Reading a nanobody interface on the Schistosoma TRM112-like protein

The surface covered here is a strand edge with loops on either side, where short greasy patches sit between charged and polar side chains. It belongs to the multifunctional methyltransferase subunit TRM112-like protein from Schistosoma, and the binder is a nanobody of 126 residues that meets it mostly through its long CDR3 loop. TRM112 proteins are best known as small partners that activate several methyltransferases. All structures and binding effects described here are predictions from computed models, not measurements.

The target chain, which may be one domain of the full protein, is: MGFCENVGQLNLLGALFVVSRLLLHLQCGHSKLLGLRTRFEDQYFRRNNFICWLAVRMKLFLHNILTSRVLKSVKVGYPLKLKANTLKVSTVDYDPASVARLIPKVEWSVVKSVADEIGEEYIPCLPEEVPVNYSENEEFLKLAHRALLEVDVMEGVLVCPETGREFTISNGIPNMLVNEGE

The starting nanobody, which serves as the first reference, is: QVQLQESGGGLVQAGGSLTLSCAVSGLTDSIYILGWFRQAPGKEREFVAAINTRTGRTYYTDSVKGRFTISRDNAKNTVFLQMNSLKPEDTAVYYCAASEEIPLNGKMLEEYFDYWGQGTQVTVSS

Predicted starting complex, target first:
């Protein structure tokens, strides 16, 4: 689109918005190249740019939505067993509205279970259930933000719960590509 | 972005003691593990001791447990290795190292550490 003068008039925020959308598009393309299959239909995944952005790095949100249904013999393939060998904790800008939008898409019991295995040193103890008024509960939203978005699994393995097929996580990126006939 | 500078190495008689220091500077906010490795002539570099900068939990290789103590001075961004009851087998170049990754299984593999000092020689004579 040849509108440099208009982009200049929109200021720096407008330019950041355009770049952000292009990066989200590239991230969604990379998830297909990695063999990633989620609990959601592909069209839903593409229509939600924020979820698409999250689908590249092995955060606990990505673990929560991934399935092993890339394997032809697998019907459910959820949740994947996560064997985390190393973590990296990083700050992600807190946006309570964005976190609140993630909560209905999360299987919370799975997040709680994984967080308990990782330990309170890195993820504060999570509540057993999502609170009734969670979108107005800042304390809960901050805990969810930390657990879902600020912990990366850098090295580890995802394991299919039906077949035991292992998928490597390396440098924060899951590789779920399979051979023909699998 | 992180700089590590060791000091305190030298020659010591078996049974003696020595304290190594490592000054840590630069963009350290993301460093979760600080530690020491060593490399004897003709051997691979091996883990010695580490400390988690957030929890203070310490880790030691078996051959140094009870003899070596890792500690940290948060105010000065310095990590120390107190080495007691030194043996000729402890002779090595000692390296300070730092990692942004957190090993959950307690294994401090060399590849987890992104930042390294220049090394300081420790020689233990019989």
């Amino acid at each position: 689109m040849g509108f440099c003068e208009n982009v200049g008039q929109l200021n720096l925020l407008g330019a950041l918005f355009v770049v952000s959308r292009l990066l989200l598009h590239l991230q969604c393309g990379h998830s297909k190249l990695l063999g990633l299959r989620t609990r959601f239909e592909d069209q839903y995944f593409r229509r939600n740019n924020f979820i698409c952005w999250l689908a590249v790095r092995m955060k606990l949100f990505l673990h929560n939505i991934l399935t092993s249904r890339v394997l032809k013999s697998v019907k459910v393939g959820y949740p994947l067993k996560l064997k985390a060998n190393t973590l990296k904790v990083s700050t992600v800008d807190y946006d309570p509205a964005s976190v609140a939008r993630l909560i209905p898409k999360v299987e919370w019991s799975v997040v709680k279970s994984v967080a308990d295995e990782i330990g309170e040193e890195y993820i504060p103890c999570l509540p057993e259930e999502v609170p009734v008024n969670y979108s107005e509960n800042e304390e809960f939203l901050k805990l969810a933000h930390r657990a879902l978005l600020e912990v990366d699994v850098m090295e580890g393995v995802l394991v299919c719960p039906e077949t035991g097929r292992e998928f490597t996580i390396s440098n924060g990126i899951p590789n779920m590509l399979v051979n023909e006939g699998e | 972005q992180v700089q590590l500078q060791e000091s305190g190495g030298g020659l010591v008689q078996a049974g003696g003691s020595l304290t190594l220091s490592c000054a840590v500077s630069g963009l350290t906010d993301s460093i979760y593990i600080l530690g020491w490795f060593r490399q004897a002539p003709g051997k691979e570099r091996e883990f010695v001791a580490a400390i988690n900068t957030r929890t203070g939990r310490t880790y030691y290789t078996d051959s140094v447990k009870g003899r070596f103590t890792i500690s940290r001075d948060n105010a000065k961004n310095t990590v120390f290795l107190q080495m007691n009851s030194l043996k000729p087998e402890d002779t090595a170049v000692y390296y300070c190292a730092a990692s942004e990754e957190i090993p959950l299984n307690g294994k401090m593999l060399e590849e987890y550490f992104d930042y390294w000092g220049q090394g300081t020689q420790v020689t233990v004579s019989s």

Residues are numbered sequentially along each chain as shown, so nanobody numbers may differ from antibody schemes. In the starting model, CDR3 of the binder runs along target residues A84 to K88. Binder I102 and L104 make backbone hydrogen bonds with target L87 and N85, and their side chains rest against Y122 and against A84 and L87. Binder E100 forms a salt bridge with target K88, E101 hydrogen-bonds to T86 and touches M154, and Y112 lies against T86. The other loops add less: binder Y32 in CDR1 contacts V89, while N52 and T55 in CDR2 reach Y122 and E121.

The first design carries N52Y, in CDR2 of the binder. It is predicted to bind more weakly than the reference. In the reference, N52 is a compact polar side chain that hydrogen-bonds to target Y122. The model of the tyrosine version is too uncertain to show what replaces that bond. A plausible reason is size: tyrosine is much bulkier than asparagine and may not fit where N52 sits. The starting design remains the reference.

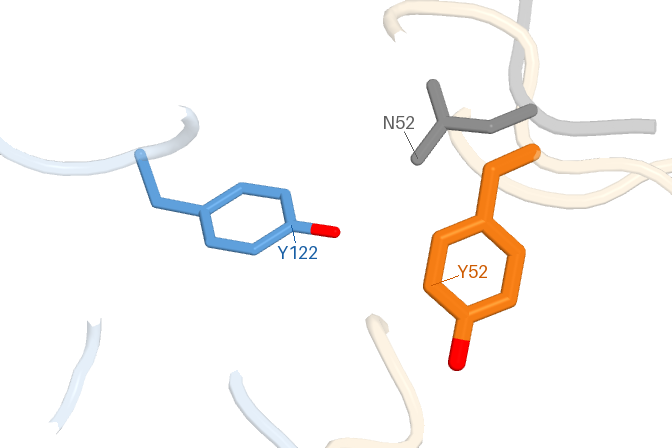
Close-up of N52Y, with the old side chain in gray, the new one in orange and target residue Y122 in blue. Here and below, any dashes link polar atoms that lie close in one sampled model; the text goes by what most predictions agree on, which may be fewer bonds.

Next comes L104Q, in the middle of CDR3. Predicted affinity is far lower. L104 sets its greasy side chain against target A84 and L87, while its backbone hydrogen-bonds with N85. No reliable placement emerges for the glutamine, so its own contacts cannot be read. The likely cost is polarity, since glutamine puts an amide where the target offers leucine and alanine a hydrophobic partner. The reference is unchanged.

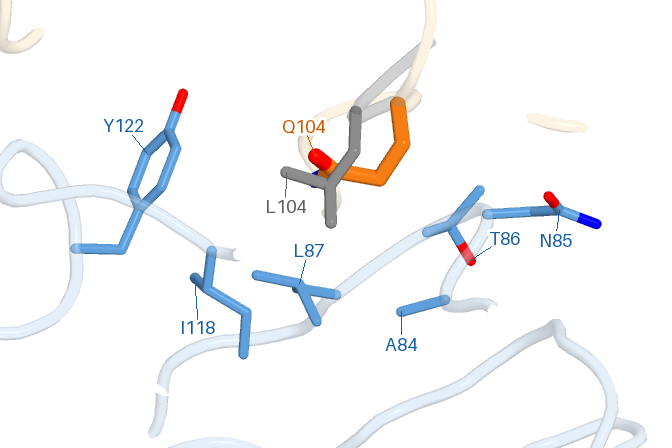
Close-up of L104Q, with the variant laid onto the earlier design's pose and target residues A84, N85, T86, L87, I118 and Y122 drawn.

Y112F trims a single hydroxyl group near the end of CDR3. The design is expected to bind about as well as the reference. Y112 rests against target T86, and the phenylalanine makes only light contact there. Elsewhere in the model, binder Y32 gains a hydrogen bond to target R146, and E101 leans on T86 and K88. These shifts may offset the looser fit, and the result suggests that the hydroxyl matters little here. With no predicted gain, Y112 stays in the reference.

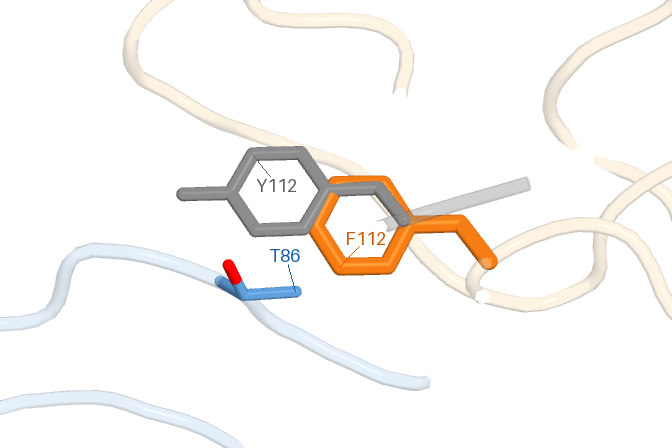
Close-up of Y112F beside target residue T86.

One position past L104, the mutation N105L exchanges a polar side chain for a greasy one. This design is predicted to be a far weaker binder. The size of the drop is surprising, because N105 makes only slight contact with target N85 in the reference, and the leucine model is too uncertain to show a new arrangement. The contacts therefore do not explain the loss. The reference still has N105.

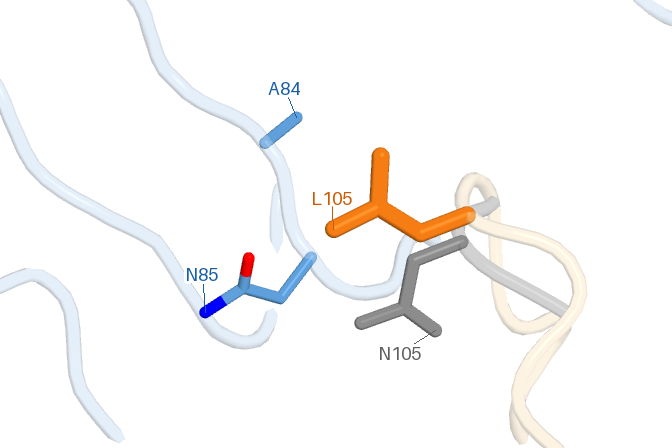
Close-up of N105L, with target residues A84 and N85 drawn.

E101S shortens a CDR3 side chain and removes its negative charge. The predicted affinity is essentially level with the reference. E101 hydrogen-bonds to target T86 and packs against M154; the serine keeps only faint contact with T86, L87 and K88. Binder Y32 picks up a hydrogen bond to target R146 in the same model. Losing the glutamate's contacts at so little predicted cost suggests that they contribute little overall. E101 remains in the reference.

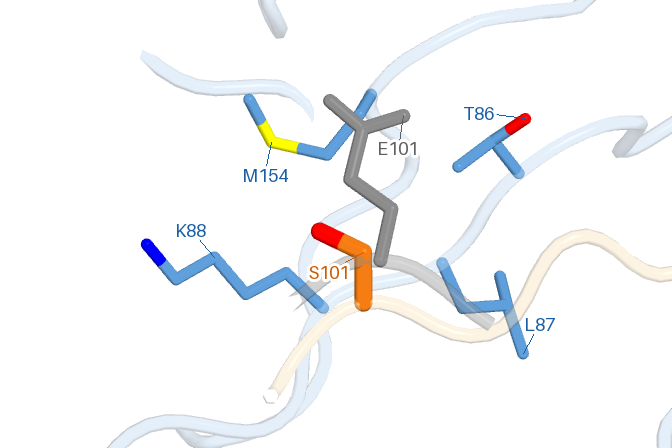
Close-up of E101S, with target residues T86, L87, K88 and M154 drawn.

E111R reverses a charge late in CDR3, beside Y112. It is predicted to bind more tightly than the reference. E111 has no lasting contact with the target, whereas the arginine forms a salt bridge with target E155. Binder Y112 also gains a hydrogen bond to E155, although E101 now lies close to that same acidic residue, an unfavorable pairing of like charges. The simplest reading is that a positive side chain suits an acidic spot on the target. E111R is carried forward into the reference.

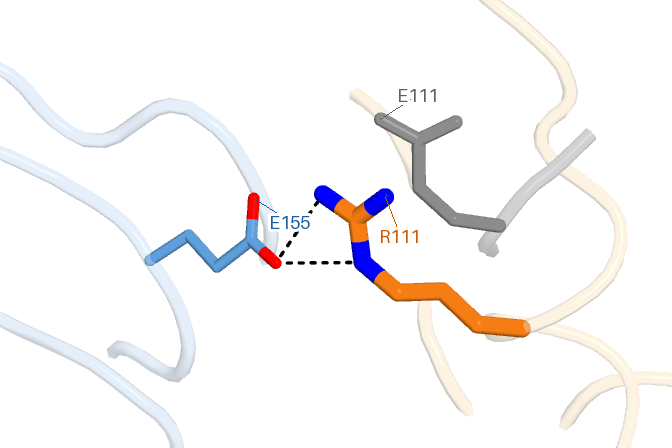
Close-up of E111R, with target residue E155 drawn.

On that background, E101I revisits the position where serine made little difference. Here predicted affinity is far higher. The glutamate touches target T86 and M154 and hydrogen-bonds to T86, but it also sits near E155, which carries the same charge. The isoleucine gives up the hydrogen bond and packs against T86, K88 and M154. Removing the charge may help, but the serine result, though obtained before R111 was present, hints that greasy bulk matters as well. The reference now carries E111R and E101I.

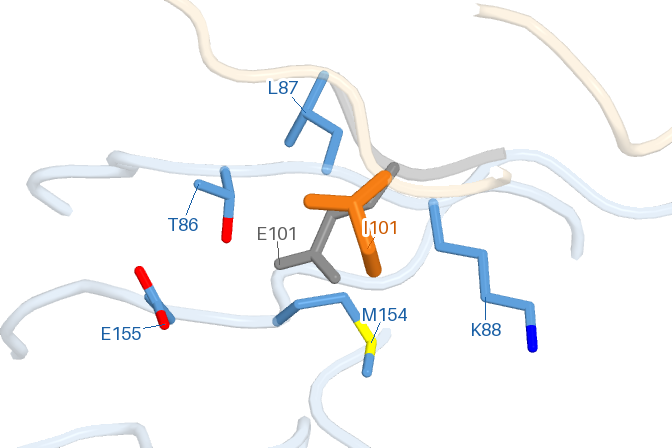
Close-up of E101I, with target residues T86, L87, K88, M154 and E155 drawn.

D114V lies further along, at the base of CDR3, and replaces an acidic side chain with a small greasy one. The design is expected to be a stronger binder than the reference. Neither D114 nor V114 has a steady contact with the target, so the interface offers no explanation. An effect within the nanobody itself is possible, but nothing in the contacts demonstrates it. D114V joins E111R and E101I in the reference.

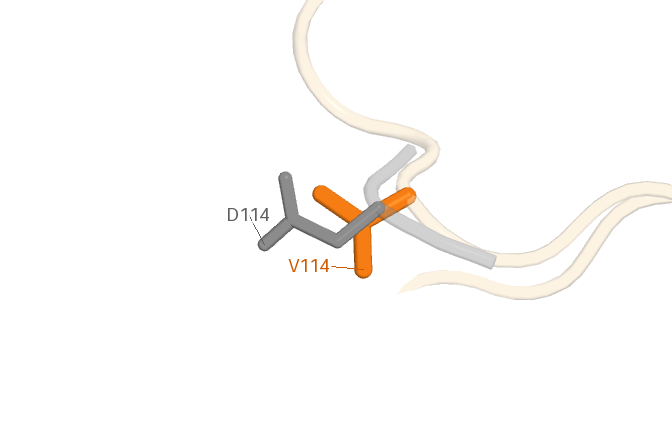
Close-up of D114V, where no target residue is close enough to be drawn.

I101K puts a long, positively charged side chain where the isoleucine now sits. This is predicted to weaken binding severely. I101 packs against target T86 and M154; the lysine keeps the contact with M154 but loses the one with T86, and binder Y32 loses its hydrogen bond to target R146. Lysine does have the charge opposite to nearby E155, yet no salt bridge appears in the model. The likely problem is a charged group in a place that rewards a greasy one. I101 is retained.

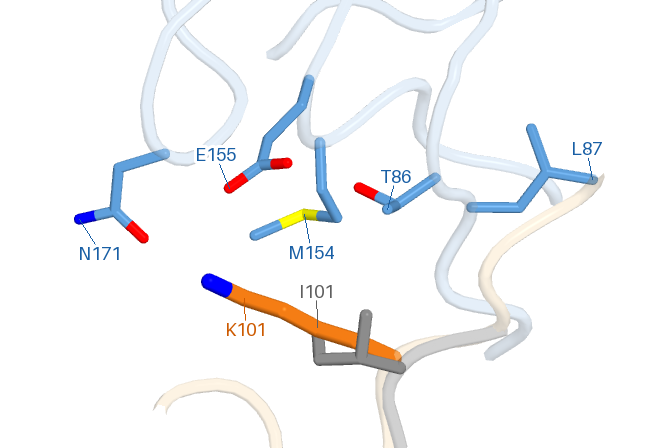
Close-up of I101K, with target residues T86, L87, M154, E155 and N171 drawn.

N105L returns, now on a reference that contains E111R, E101I and D114V. Once more, predicted affinity is far lower. This time the model is clear enough to compare: both asparagine and leucine just graze target N85, and binder Y112 even gains a hydrogen bond to E155. Nothing in these contacts accounts for the drop. What the repeat adds is consistency, since the same mutation carries a large predicted penalty in two backgrounds. N105 stays.

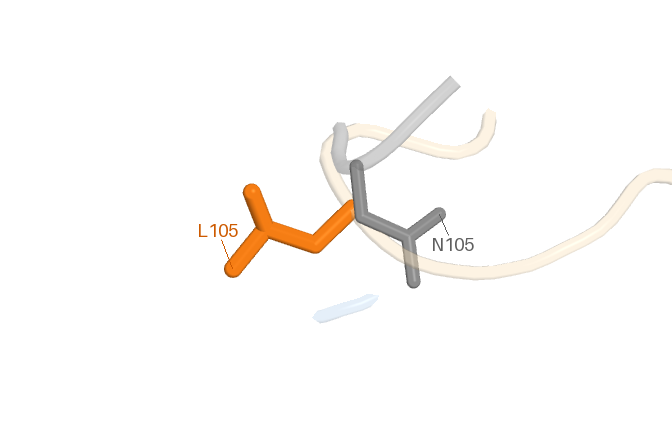
Close-up of N105L in the updated reference, where no target residue is close enough to be drawn.

Y112R replaces an aromatic ring with a flexible, positively charged side chain. The design is expected to bind far more weakly. Y112 packs against target T86, and the arginine abandons that contact for a salt bridge with E155, while binder I101 gains packing on K88. In the reference, R111 already pairs with E155, so a second positive charge may add little there. Together with the near-neutral Y112F, this suggests that the aromatic ring is the valuable part of the residue. Y112 is kept.

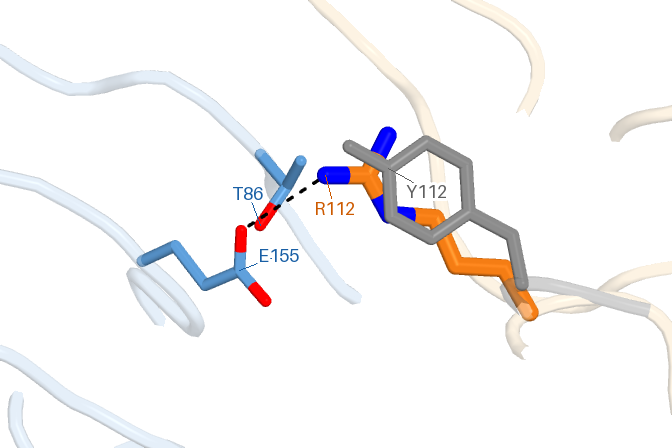
Close-up of Y112R, with target residues T86 and E155 drawn.

In CDR1, S30A removes a small hydroxyl group. Binding is predicted to be about as strong as in the reference. The S30 side chain hydrogen-bonds to the backbone of target V89 and packs against S90, whereas the alanine only brushes V89. These contacts look real enough in the model, yet losing them has almost no predicted cost, so they probably contribute little. The reference retains S30.

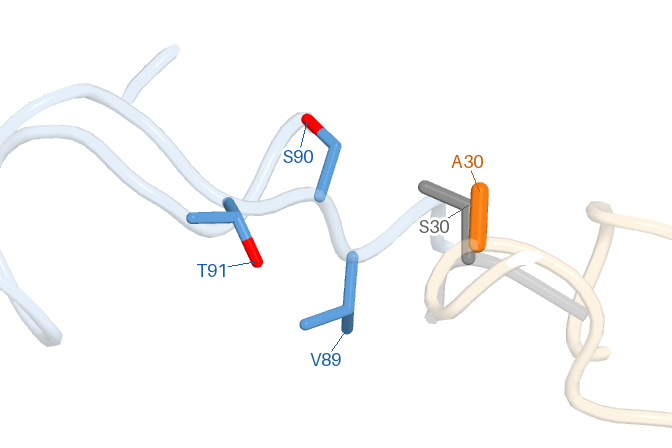
Close-up of S30A, with target residues V89, S90 and T91 drawn.

I102S swaps a greasy CDR3 side chain for a small polar one. It is predicted to be a far weaker binder. The backbone hydrogen bond with target L87 survives, and the serine adds a hydrogen bond to Y122 while still touching it. What disappears is the isoleucine's packing on L87, along with the hydrogen bond from binder N52 to Y122 and the contact between binder I101 and M154. Serine is probably too small and polar to fill the isoleucine's place beside L87. I102 stays in the reference.

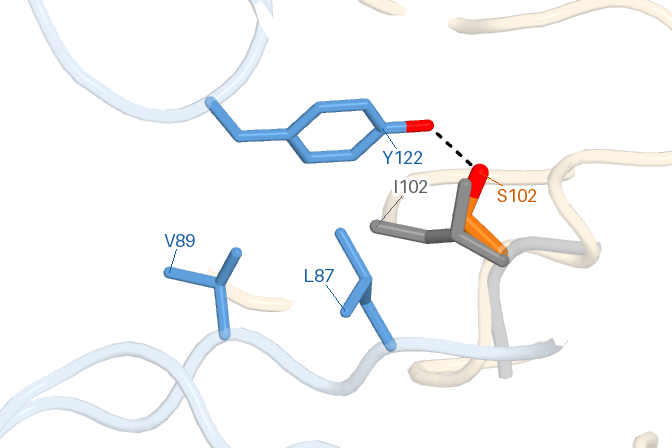
Close-up of I102S, with target residues L87, V89 and Y122 drawn.

L104K tests a long, charged side chain in place of the leucine. Predicted affinity falls by a large margin. In the current reference, L104 packs against target A84, N85, L87 and Y122. The lysine keeps the backbone hydrogen bond with N85 and some packing on N85 and L87, and its side chain reaches the backbone of E117 and I118, but contact with A84 and Y122 is gone. As with glutamine, a polar end group appears to be a poor substitute for leucine's greasy surface, even when it finds new hydrogen bonds. The reference does not change.

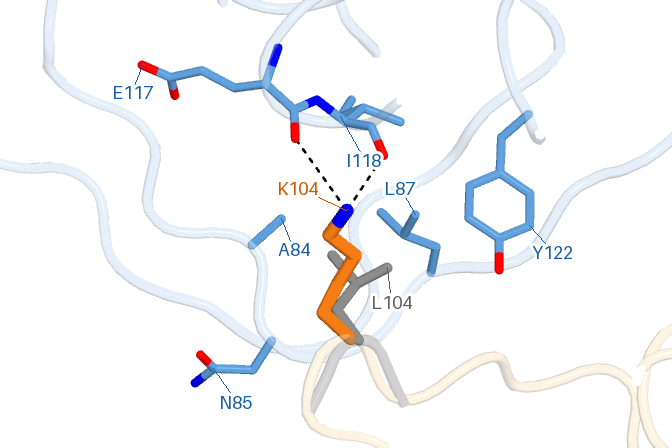
Close-up of L104K, with target residues A84, N85, L87, E117, I118 and Y122 drawn.

E100A cuts back an acidic side chain near the start of CDR3. The design is predicted to bind more weakly. E100 packs against target K88 and forms a salt bridge with it; the alanine can still touch K88 but cannot pair with its charge. Binder I101 gains contact with K88, which evidently does not make up the difference in the prediction. Loss of the opposite charge is the natural inference. E100 remains.

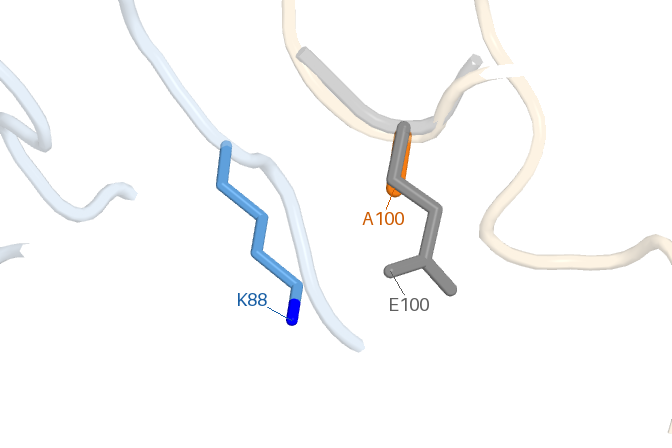
Close-up of E100A beside target residue K88.

Y32W enlarges an aromatic side chain in CDR1. The prediction puts it roughly level with the reference. Both residues pack against target V89 and Y122, but the tryptophan lacks tyrosine's hydrogen bond to R146, and binder N52 loses its hydrogen bond to Y122. The shared aromatic packing may be what holds affinity steady, with the two hydrogen bonds adding little. Y32 is kept.

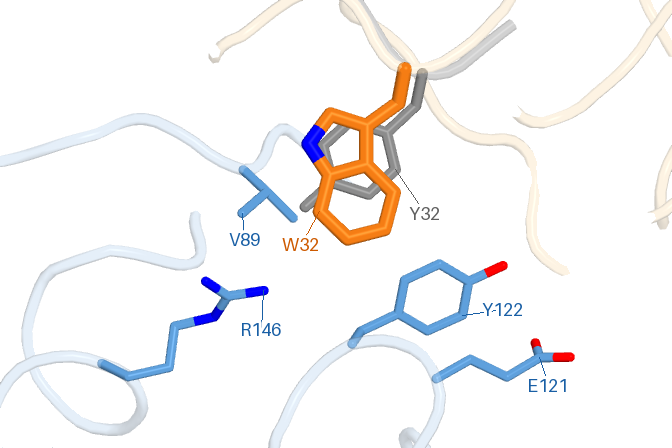
Close-up of Y32W, with target residues V89, E121, Y122 and R146 drawn.

The best design overall is therefore the starting nanobody with E111R + E101I + D114V, and its predicted affinity is far higher than that of the starting design. Its modeled interface is confident. I101 packs on target T86 and M154, R111 pairs with E155, and E100 pairs with K88, while I102 and L104 keep their backbone bonds and greasy contacts. Binder D29 also hydrogen-bonds to target T91, a contact no mutation probes.

The final nanobody sequence is: QVQLQESGGGLVQAGGSLTLSCAVSGLTDSIYILGWFRQAPGKEREFVAAINTRTGRTYYTDSVKGRFTISRDNAKNTVFLQMNSLKPEDTAVYYCAASEIIPLNGKMLERYFVYWGQGTQVTVSS

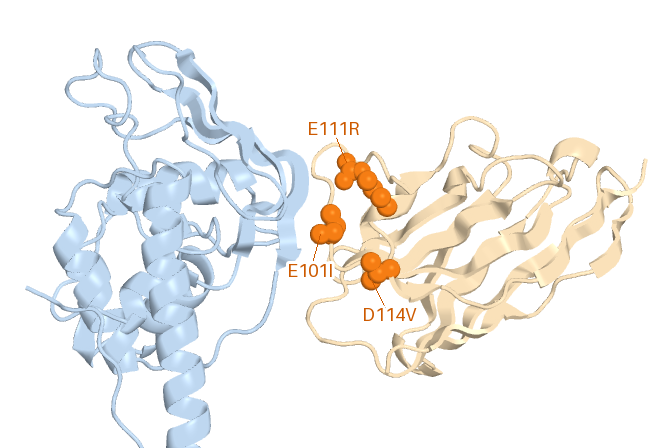
The whole final complex, with the target in pale blue, the binder in pale orange and the side chains that differ from the start as orange spheres.

What this target wants, as far as the predictions go, is a CDR3 that is greasy at its center and carries charges matched to the target around it. They favor leucine at 104 and isoleucine at 102, where every polar replacement tried is costly even though backbone hydrogen bonds, or new side-chain ones, can persist. At 101 they favor isoleucine over glutamate; serine merely matches glutamate in the earlier background, and lysine is strongly disfavored. Position 112 calls for an aromatic ring, with or without the hydroxyl. Charge helps where it meets its opposite: glutamate at 100 facing K88, and arginine at 111 facing E155. Asparagine is best kept at 105, although the contacts do not say why, and at 52, where tyrosine is disfavored. Valine at 114 is favored, also without an explanation from the interface. Positions 30 and 32 tolerate the changes tried, so they offer some freedom but no demonstrated gain. The main things to avoid are polar or charged side chains in the greasy center, and the assumption that a new hydrogen bond or salt bridge will repay lost packing.